# Mutating a minibinder against a bacterial phage integrase family protein

The binder covered a largely helical surface of a bacterial phage integrase family protein. Nonpolar side chains ran along the middle of this surface, with acidic residues at its edges, a histidine- and lysine-bearing loop at one end, and the target's C-terminal stretch alongside. The structures and binding outcomes described here were all computed, and no affinity measurement backs them.

Target sequence: MLNQNWEWLNIVKPPQVNRLPDILTPTEVAIVISLTHKLRYQVFFLTIYSMGLRLGEAISLQVGDVDSQIMQVHIRNAKGGKDRLIPLPQRTLLALRYYWQTHRHPRLMFPGKDGKPDSMIDKGGIQKALKRVIAECNIHKSISPHNLRHSYATHLLEQGLDLRSVQSLLGHNSLNTTARYTRLTQITRKNTVEAINQLTDDLALKWECNV

Starting binder, 77 residues: MDFDDDDFDDYEFSEEEYRQKKKFYRKYYKIYRKRLAGKISHEEFLRRLLKLGKEFRGSIPRGEIIRIFRLALRNSQ

Backbone model:
Amino acid sequence: MLNQNWEWLNIVKPPQVNRLPDILTPTEVAIVISLTHKLRYQVFFLTIYSMGLRLGEAISLQVGDVDSQIMQVHIRNAKGGKDRLIPLPQRTLLALRYYWQTHRHPRLMFPGKDGKPDSMIDKGGIQKALKRVIAECNIHKSISPHNLRHSYATHLLEQGLDLRSVQSLLGHNSLNTTARYTRLTQITRKNTVEAINQLTDDLALKWECNV
Amino acid sequence: MDFDDDDFDDYEFSEEEYRQKKKFYRKYYKIYRKRLAGKISHEEFLRRLLKLGKEFRGSIPRGEIIRIFRLALRNSQ
Repeated sequence: MLNQNWEWLNIVKPPQVNRLPDILTPTEVAIVISLTHKLRYQVFFLTIYSMGLRLGEAISLQVGDVDSQIMQVHIRNAKGGKDRLIPLPQRTLLALRYYWQTHRHPRLMFPGKDGKPDSMIDKGGIQKALKRVIAECNIHKSISPHNLRHSYATHLLEQGLDLRSVQSLLGHNSLNTTARYTRLTQITRKNTVEAINQLTDDLALKWECNV
Repeated sequence: MDFDDDDFDDYEFSEEEYRQKKKFYRKYYKIYRKRLAGKISHEEFLRRLLKLGKEFRGSIPRGEIIRIFRLALRNSQ
């Protein structure tokens, strides 16, 4: 077997700054979230990044899906046909609560601004807000909400979380009931919860920065 | 291009607060890129960040500056 070629390739291909076009670094994520000037988009980007959500999953997130007693979020209609439970980072809970107090919608975490009772946050507005903050920072990357989800996965792997746990958090293999119980146990392990909380520890969030 | 009129009417930042944050993070990112490129040492990186934090004291909340410095330490490895 020639498995050792991968290690040799790391030596031959020296690392290059800004050669991660699909991934933001932890610093770049912190800049994007901290400079996003509208609270709803700031909390929305934090939610995708800190919980690894697909765009549609975040848009449709419901207030009742957030369980602060067990620190988990119920992700409905995950791609692949099954719901999943994921750990809720402590600081993301605080952000969601802070944002919810500004709109008090009875069902949607991210309601639309048009006053209609079931209108959800607008995808175009989300993408515009993200493009704006990327441009304002002179970050020369093409970034969509999908890149925040990829950054979640990458940053957890870099912290030493095993690939199987990350795949479970992303909802990639959700069809087997026994595997589902195994994934729940892996997701609630201390090191998994610590890794997810660590993604947010150094973010500067307005409601937590008293001067 | 009209990114932002709906976005500015929200609760998060005044125009002046946003202008100060934008200036701060642009300067921070420039220093960060130099560190990633190996153009400045770890000690010089920290020195420039401390100087930047001093420049923006009172304009950027102290806790926000402290968290950015902590992130710089973690990511400079």

Initially, the binder's acidic N-terminal loop lay near target H37, K38 and K206. Its helix 1 set a row of tyrosines against target T27, I31, S34 and L35, while helix 3 reached target P26, T27 and the region around D202. Each mutant was made from, and compared with, the best design so far, called the template. All mutations refer to the binder.

## D7W+Y29S+A37I

The mutant D7W+Y29S+A37I was predicted to bind far worse than the starting template. Binder Y29, in helix 1, had hydrogen-bonded to target E28 and rested against I31, N138 and I139. Loop residue D7 had only grazed target K38, and A37 in helix 1 had no steady partner. The mutant could not be placed with confidence. Serine lacks tyrosine's reach and broad face, making Y29S the likeliest cause, though it was never tested alone.

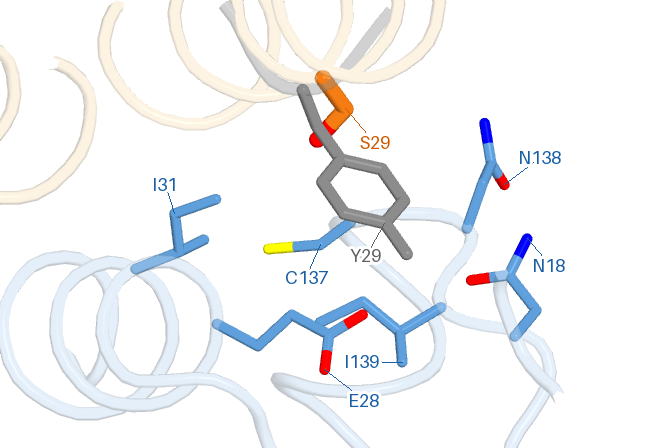
Y29S laid onto the earlier design's pose near target E28, I31, N138 and I139, with the old side chain gray, the new one orange and target residues blue. Only one of the repeated predictions is pictured each time, with dashes for its possible hydrogen bonds; only those that persist from model to model count as bonds in the text.

## E15Y

E15Y was expected to reduce affinity. Binder E15, in helix 1, had made no lasting contact with the target, yet the tyrosine mutant had no reliable binding pose. The contacts did not explain this loss.

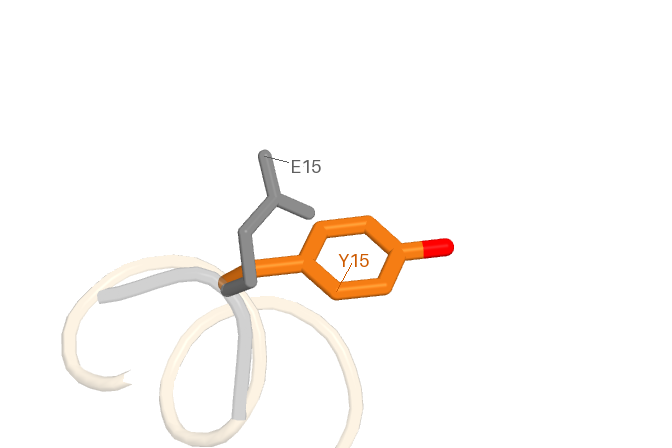
E15Y laid onto the earlier design's pose, with no target residue close enough to draw.

## K21R

With K21R, the modelled interface deteriorated sharply. The helix 1 lysine had merely brushed target S34 and L35, and arginine left the binder's position uncertain. The charge was preserved, so the bulkier guanidinium group may have fitted poorly, but such faint contacts offered little explanation.

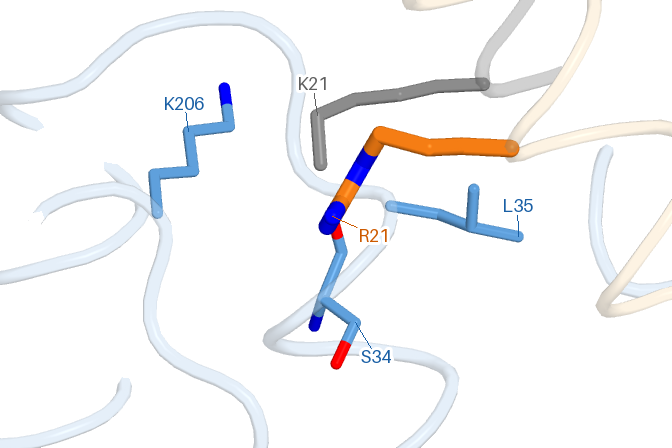
K21R with target S34, L35 and K206.

## D9W+L36M+R67D

D9W+L36M+R67D was predicted to diminish binding greatly. Binder R67, in helix 3, had hydrogen-bonded to the backbone of target D201 and leaned against D202, despite the like charge of target R91 nearby. Loop residue D9 had hardly reached target K38, and L36 in helix 1 had no regular contact. No dependable pose emerged. An aspartate beside two target aspartates could have been repelled, although the other mutations may have contributed.

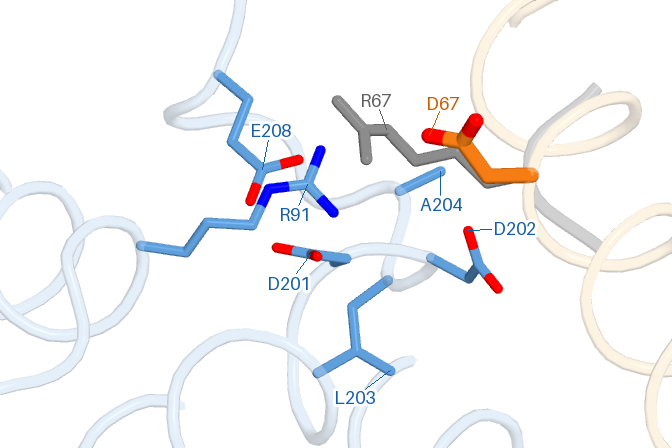
R67D with target R91, D201, D202 and A204.

## Y11N+R67L+N75D

For Y11N+R67L+N75D, the modelled interface improved greatly, and this mutant became the template. In the binder's loop, Y11 had lacked a steady partner, whereas N11 lay against target H37 and hydrogen-bonded to K38. In helix 3, L67 gave up arginine's hydrogen bond to target D201 but met A204 and removed a positive charge near R91.

Binder N75 had only skimmed target P26 and T27. D75 settled against P26 and hydrogen-bonded to both the side chain and backbone of T27. A carboxylate suits such a site, since the start of a helix often offers free backbone NH groups. Elsewhere, binder D6 gained a salt bridge to target K128, and binder F8 contacted target K113 and hydrogen-bonded through its backbone to K38. Each mutation was a plausible contributor, but none was isolated.

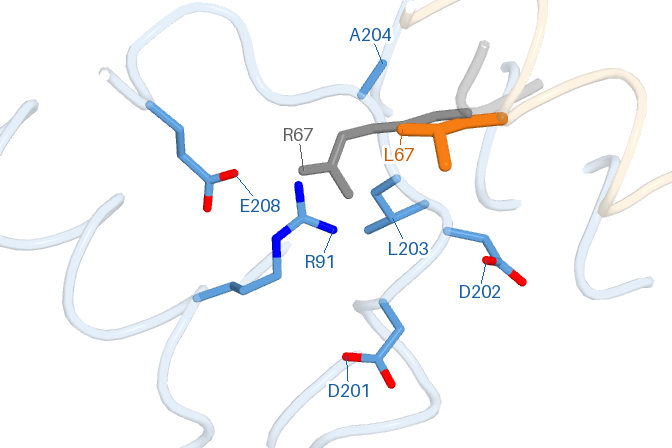
R67L with target R91, D201, D202 and A204.

## F13N+Y32S+R74K

Combining F13N+Y32S+R74K was expected to reduce affinity severely. Binder loop residue F13 had touched target H37 and K206, with a backbone hydrogen bond to H37. Y32, in helix 1, had hydrogen-bonded to target T25 and covered T27, while R74, in helix 3, had formed a salt bridge with target D202. The mutant's placement was unresolved. Lysine kept the charge at 74, so the lost aromatic rings were more obvious suspects, but this mutant could not separate the effects.

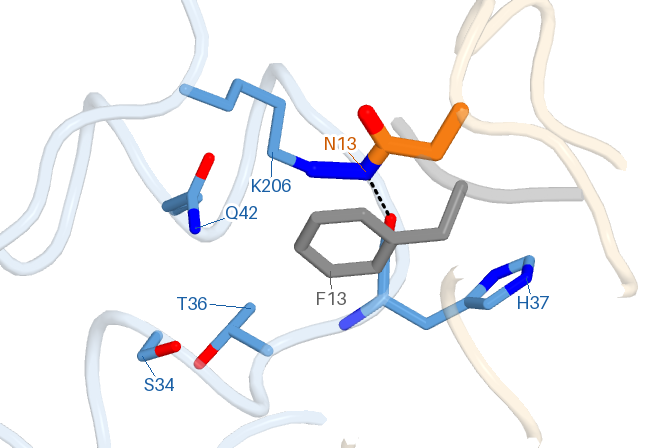
F13N with target H37 and K206.

## R33P

R33P was predicted to bind much worse. Binder R33 had made only glancing contact with target N138 and H140, and no trustworthy pose remained with proline. Proline lacks the backbone NH needed within a helix, so it probably distorted helix 1 near the interface residues Y29 and Y32.

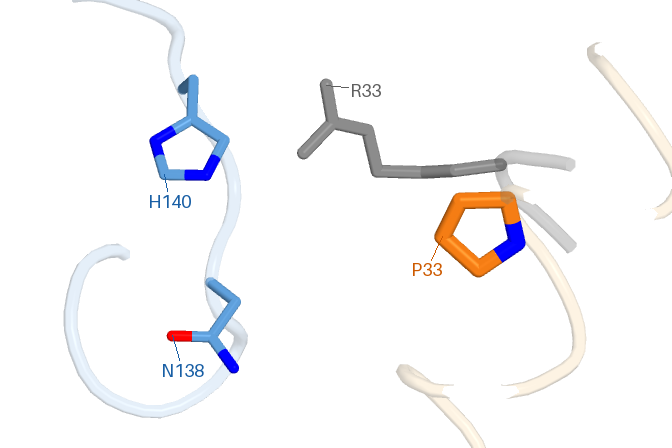
R33P with target N138 and H140.

## Y28L

Y28L was predicted to boost binding and was carried into the template. The helix 1 tyrosine had spanned target T27 and I31, whereas leucine touched only I31, a good nonpolar match. Binder A72 gained a backbone hydrogen bond to target T27, and binder N11 nestled against target K38, although the salt bridge from binder D6 to target K128 disappeared. The smaller side chain may have made room for helix 3 to settle against T27.

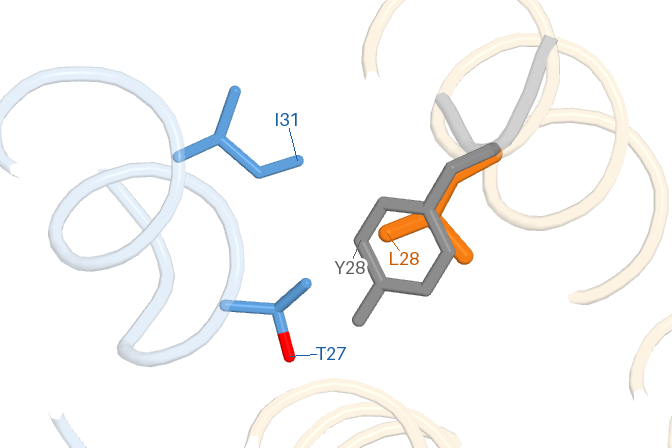
Y28L with target T27 and I31.

## D6S+E12L+S76T

D6S+E12L+S76T left predicted binding about the same, so the template stayed. In the binder's loop, L12 kept the backbone hydrogen bonds that E12 had made with target H37 and K206, while its other contacts shifted from K206 to H37, K38, L39 and Q42. Position 6 remained marginal, and position 76 in helix 3 still had no steady partner. Binder D10 gained contacts with target L39, but binder F13 lost its backbone bond to target H37. The backbone at 12 thus seemed more important than its side chain.

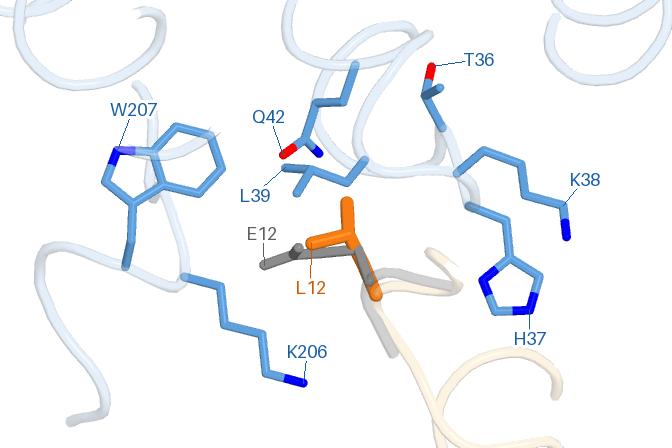
E12L with target H37, K38, L39, Q42 and K206.

## F13R

F13R made little difference to predicted affinity and was not kept. Binder F13 had rested against target H37 and made a backbone hydrogen bond to it, while R13 had no persistent contact. Binder D10 also lost its hold on target K38, L39 and R40. These loop contacts appeared dispensable, which shifted suspicion in F13N+Y32S+R74K toward the two helix mutations.

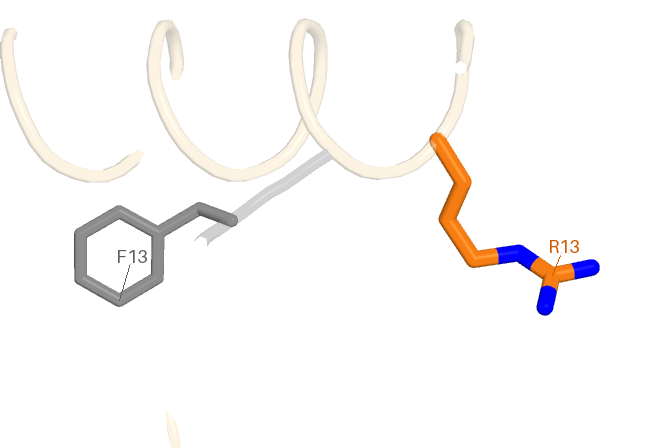
F13R with the old binder laid onto the new pose and no target residue near enough to draw.

## Y18I+L67K+A72Y

The modelled interface deteriorated markedly with Y18I+L67K+A72Y. Binder Y18, in helix 1, had lain against target L35 and H37 and hydrogen-bonded to E136. In helix 3, L67 had touched target D202 and A204, and A72 had made its backbone bond to T27. No convincing pose was found. Isoleucine removed a hydrogen-bonding group, lysine restored positive charge near target R91, and tyrosine added bulk at a close approach. Any of these could have mattered.

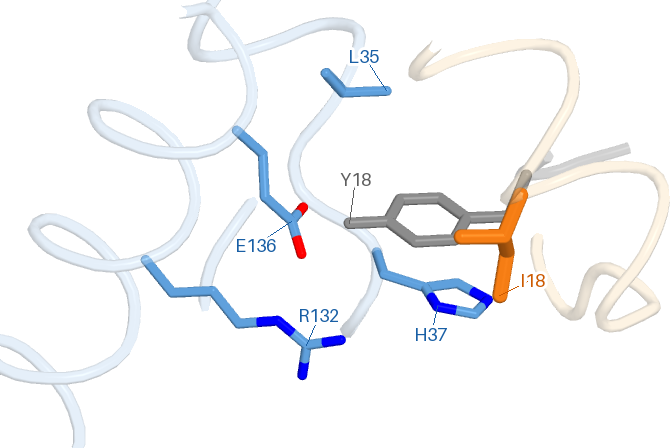
Y18I laid onto the earlier design's pose near target L35, H37, R132 and E136.

## D4E

Predicted binding was essentially unchanged by D4E, which was not adopted. Binder loop residue D4 had only just reached target K128, and E4 had no stable contact. A charge-preserving swap at such a peripheral position probably had little to disturb.

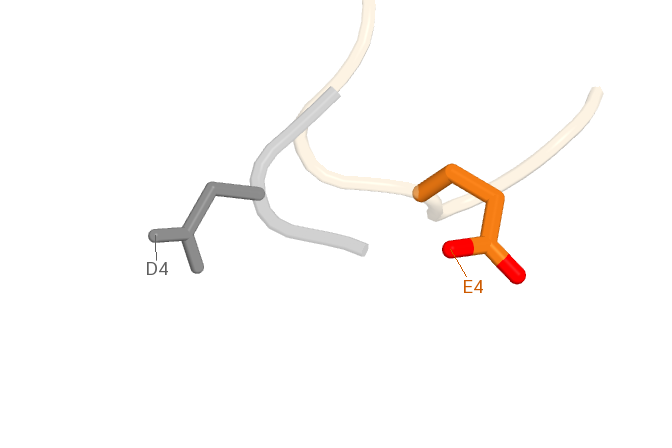
D4E with the old binder laid onto the new pose and no target residue within drawing range.

## D10F

D10F was expected to leave affinity much as it was, and the template was retained. Binder D10 had contacted target K38 and formed a salt bridge with R40. F10 lost both, kept the backbone hydrogen bond to target L39, and touched T102. Meanwhile, binder D9 took over the interactions with K38 and R40, and binder E12 reached target W207. The acidic loop apparently compensated by using a neighboring aspartate.

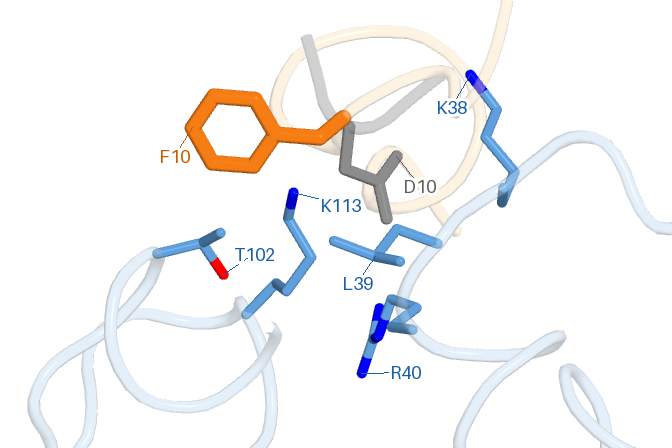
D10F with target K38, L39, R40 and T102.

## Y18H+Y32S+D75W

Y18H+Y32S+D75W was predicted to bind far worse. It altered binder Y18, beside target L35, H37 and E136, along with Y32 and D75, which had hydrogen-bonded to target T25 and T27 respectively. The mutant had no well-defined pose. Histidine and serine shortened the reach of helix 1, while tryptophan replaced a small hydrogen-bond acceptor with a bulky ring. Their separate effects remained unknown.

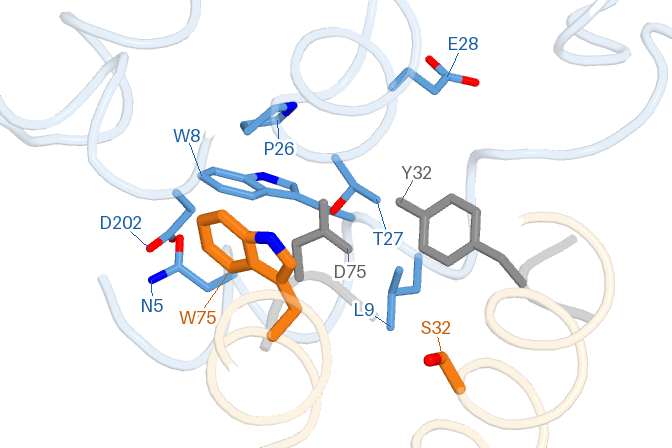
D75W and Y32S with target P26, T27 and E28.

## L28W+Y32Q+D75A

A large drop in affinity was expected from L28W+Y32Q+D75A, and again no pose was secure. Tryptophan put bulk back beside target I31, where leucine had outperformed tyrosine. Glutamine removed the binder ring covering target T27, and alanine could not supply the side-chain hydrogen bonding of D75. Together they probably disrupted the fit around T27, though no single mutation could be blamed.

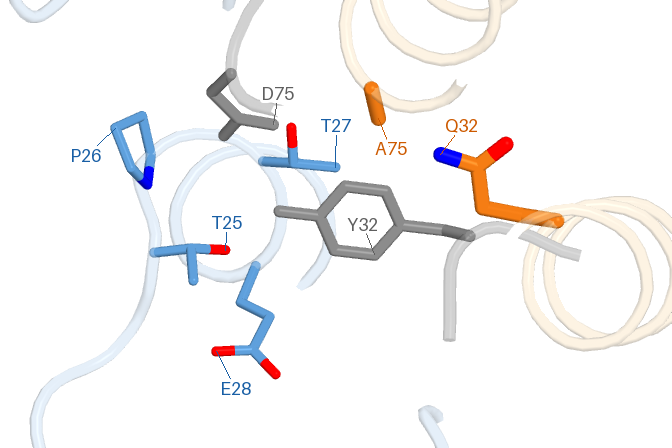
Y32Q and D75A with target T25, P26, T27 and E28.

## Y25E

Y25E was predicted to diminish binding drastically. Binder Y25, in helix 1, had spread its ring across target I31, S34 and L35, and the glutamate mutant could not be positioned reliably. Replacing that ring with a charged group on a mostly nonpolar patch likely cost both close contact and the energy of shedding water.

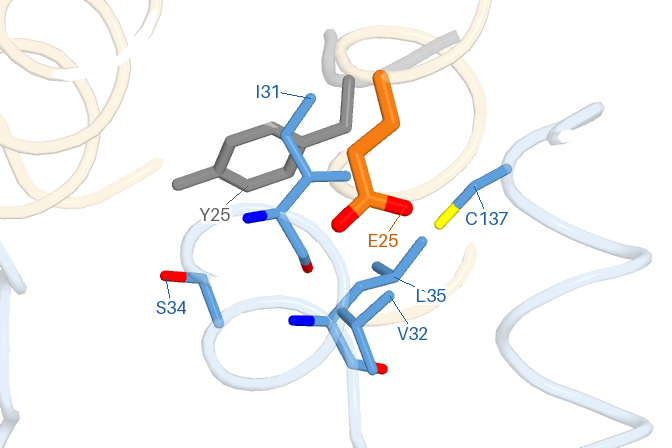
Y25E laid onto the earlier design's pose near target I31, S34 and L35.

## The final design

The best design overall carried Y11N+Y28L+R67L+N75D. It was predicted to bind far better than the start, with a confidently modelled interface.

Final sequence: MDFDDDDFDDNEFSEEEYRQKKKFYRKLYKIYRKRLAGKISHEEFLRRLLKLGKEFRGSIPRGEIILIFRLALRDSQ

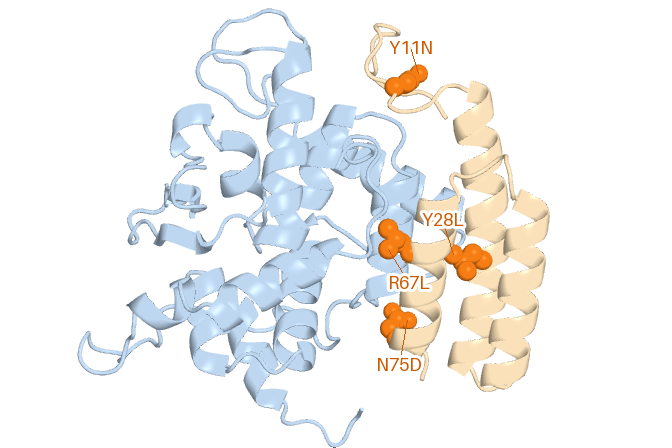
The whole final complex, with the target pale blue, the binder pale orange and side chains that differ from the start as orange spheres.

## What this target wants from a binder

The predictions favored nonpolar coverage of target I31 and L35 by binder helix 1. Single mutations supported tyrosine over glutamate at binder 25, and leucine over tyrosine at 28. Binder Y18, Y29 and Y32 paired ring contacts with hydrogen bonds to target E136, E28 and T25, respectively. Replacing them always accompanied a large predicted loss, but only in combined mutants.

In helix 3, the favored arrangement had leucine at 67 beside target A204, a small residue at 72 and aspartate at 75 near target T27, and arginine at 74 facing target D202. This evidence also came from combinations, as did that for asparagine at loop position 11. The rest of the loop tolerated the tested substitutions at 4, 6, 10 and 12, and arginine at 13.

The predictions argued against charge at 25, proline within helix 1 and, more tentatively, bulk around target T27 or charge at 67. They also disfavored E15Y and K21R, so a position with little target contact could not be assumed free to change.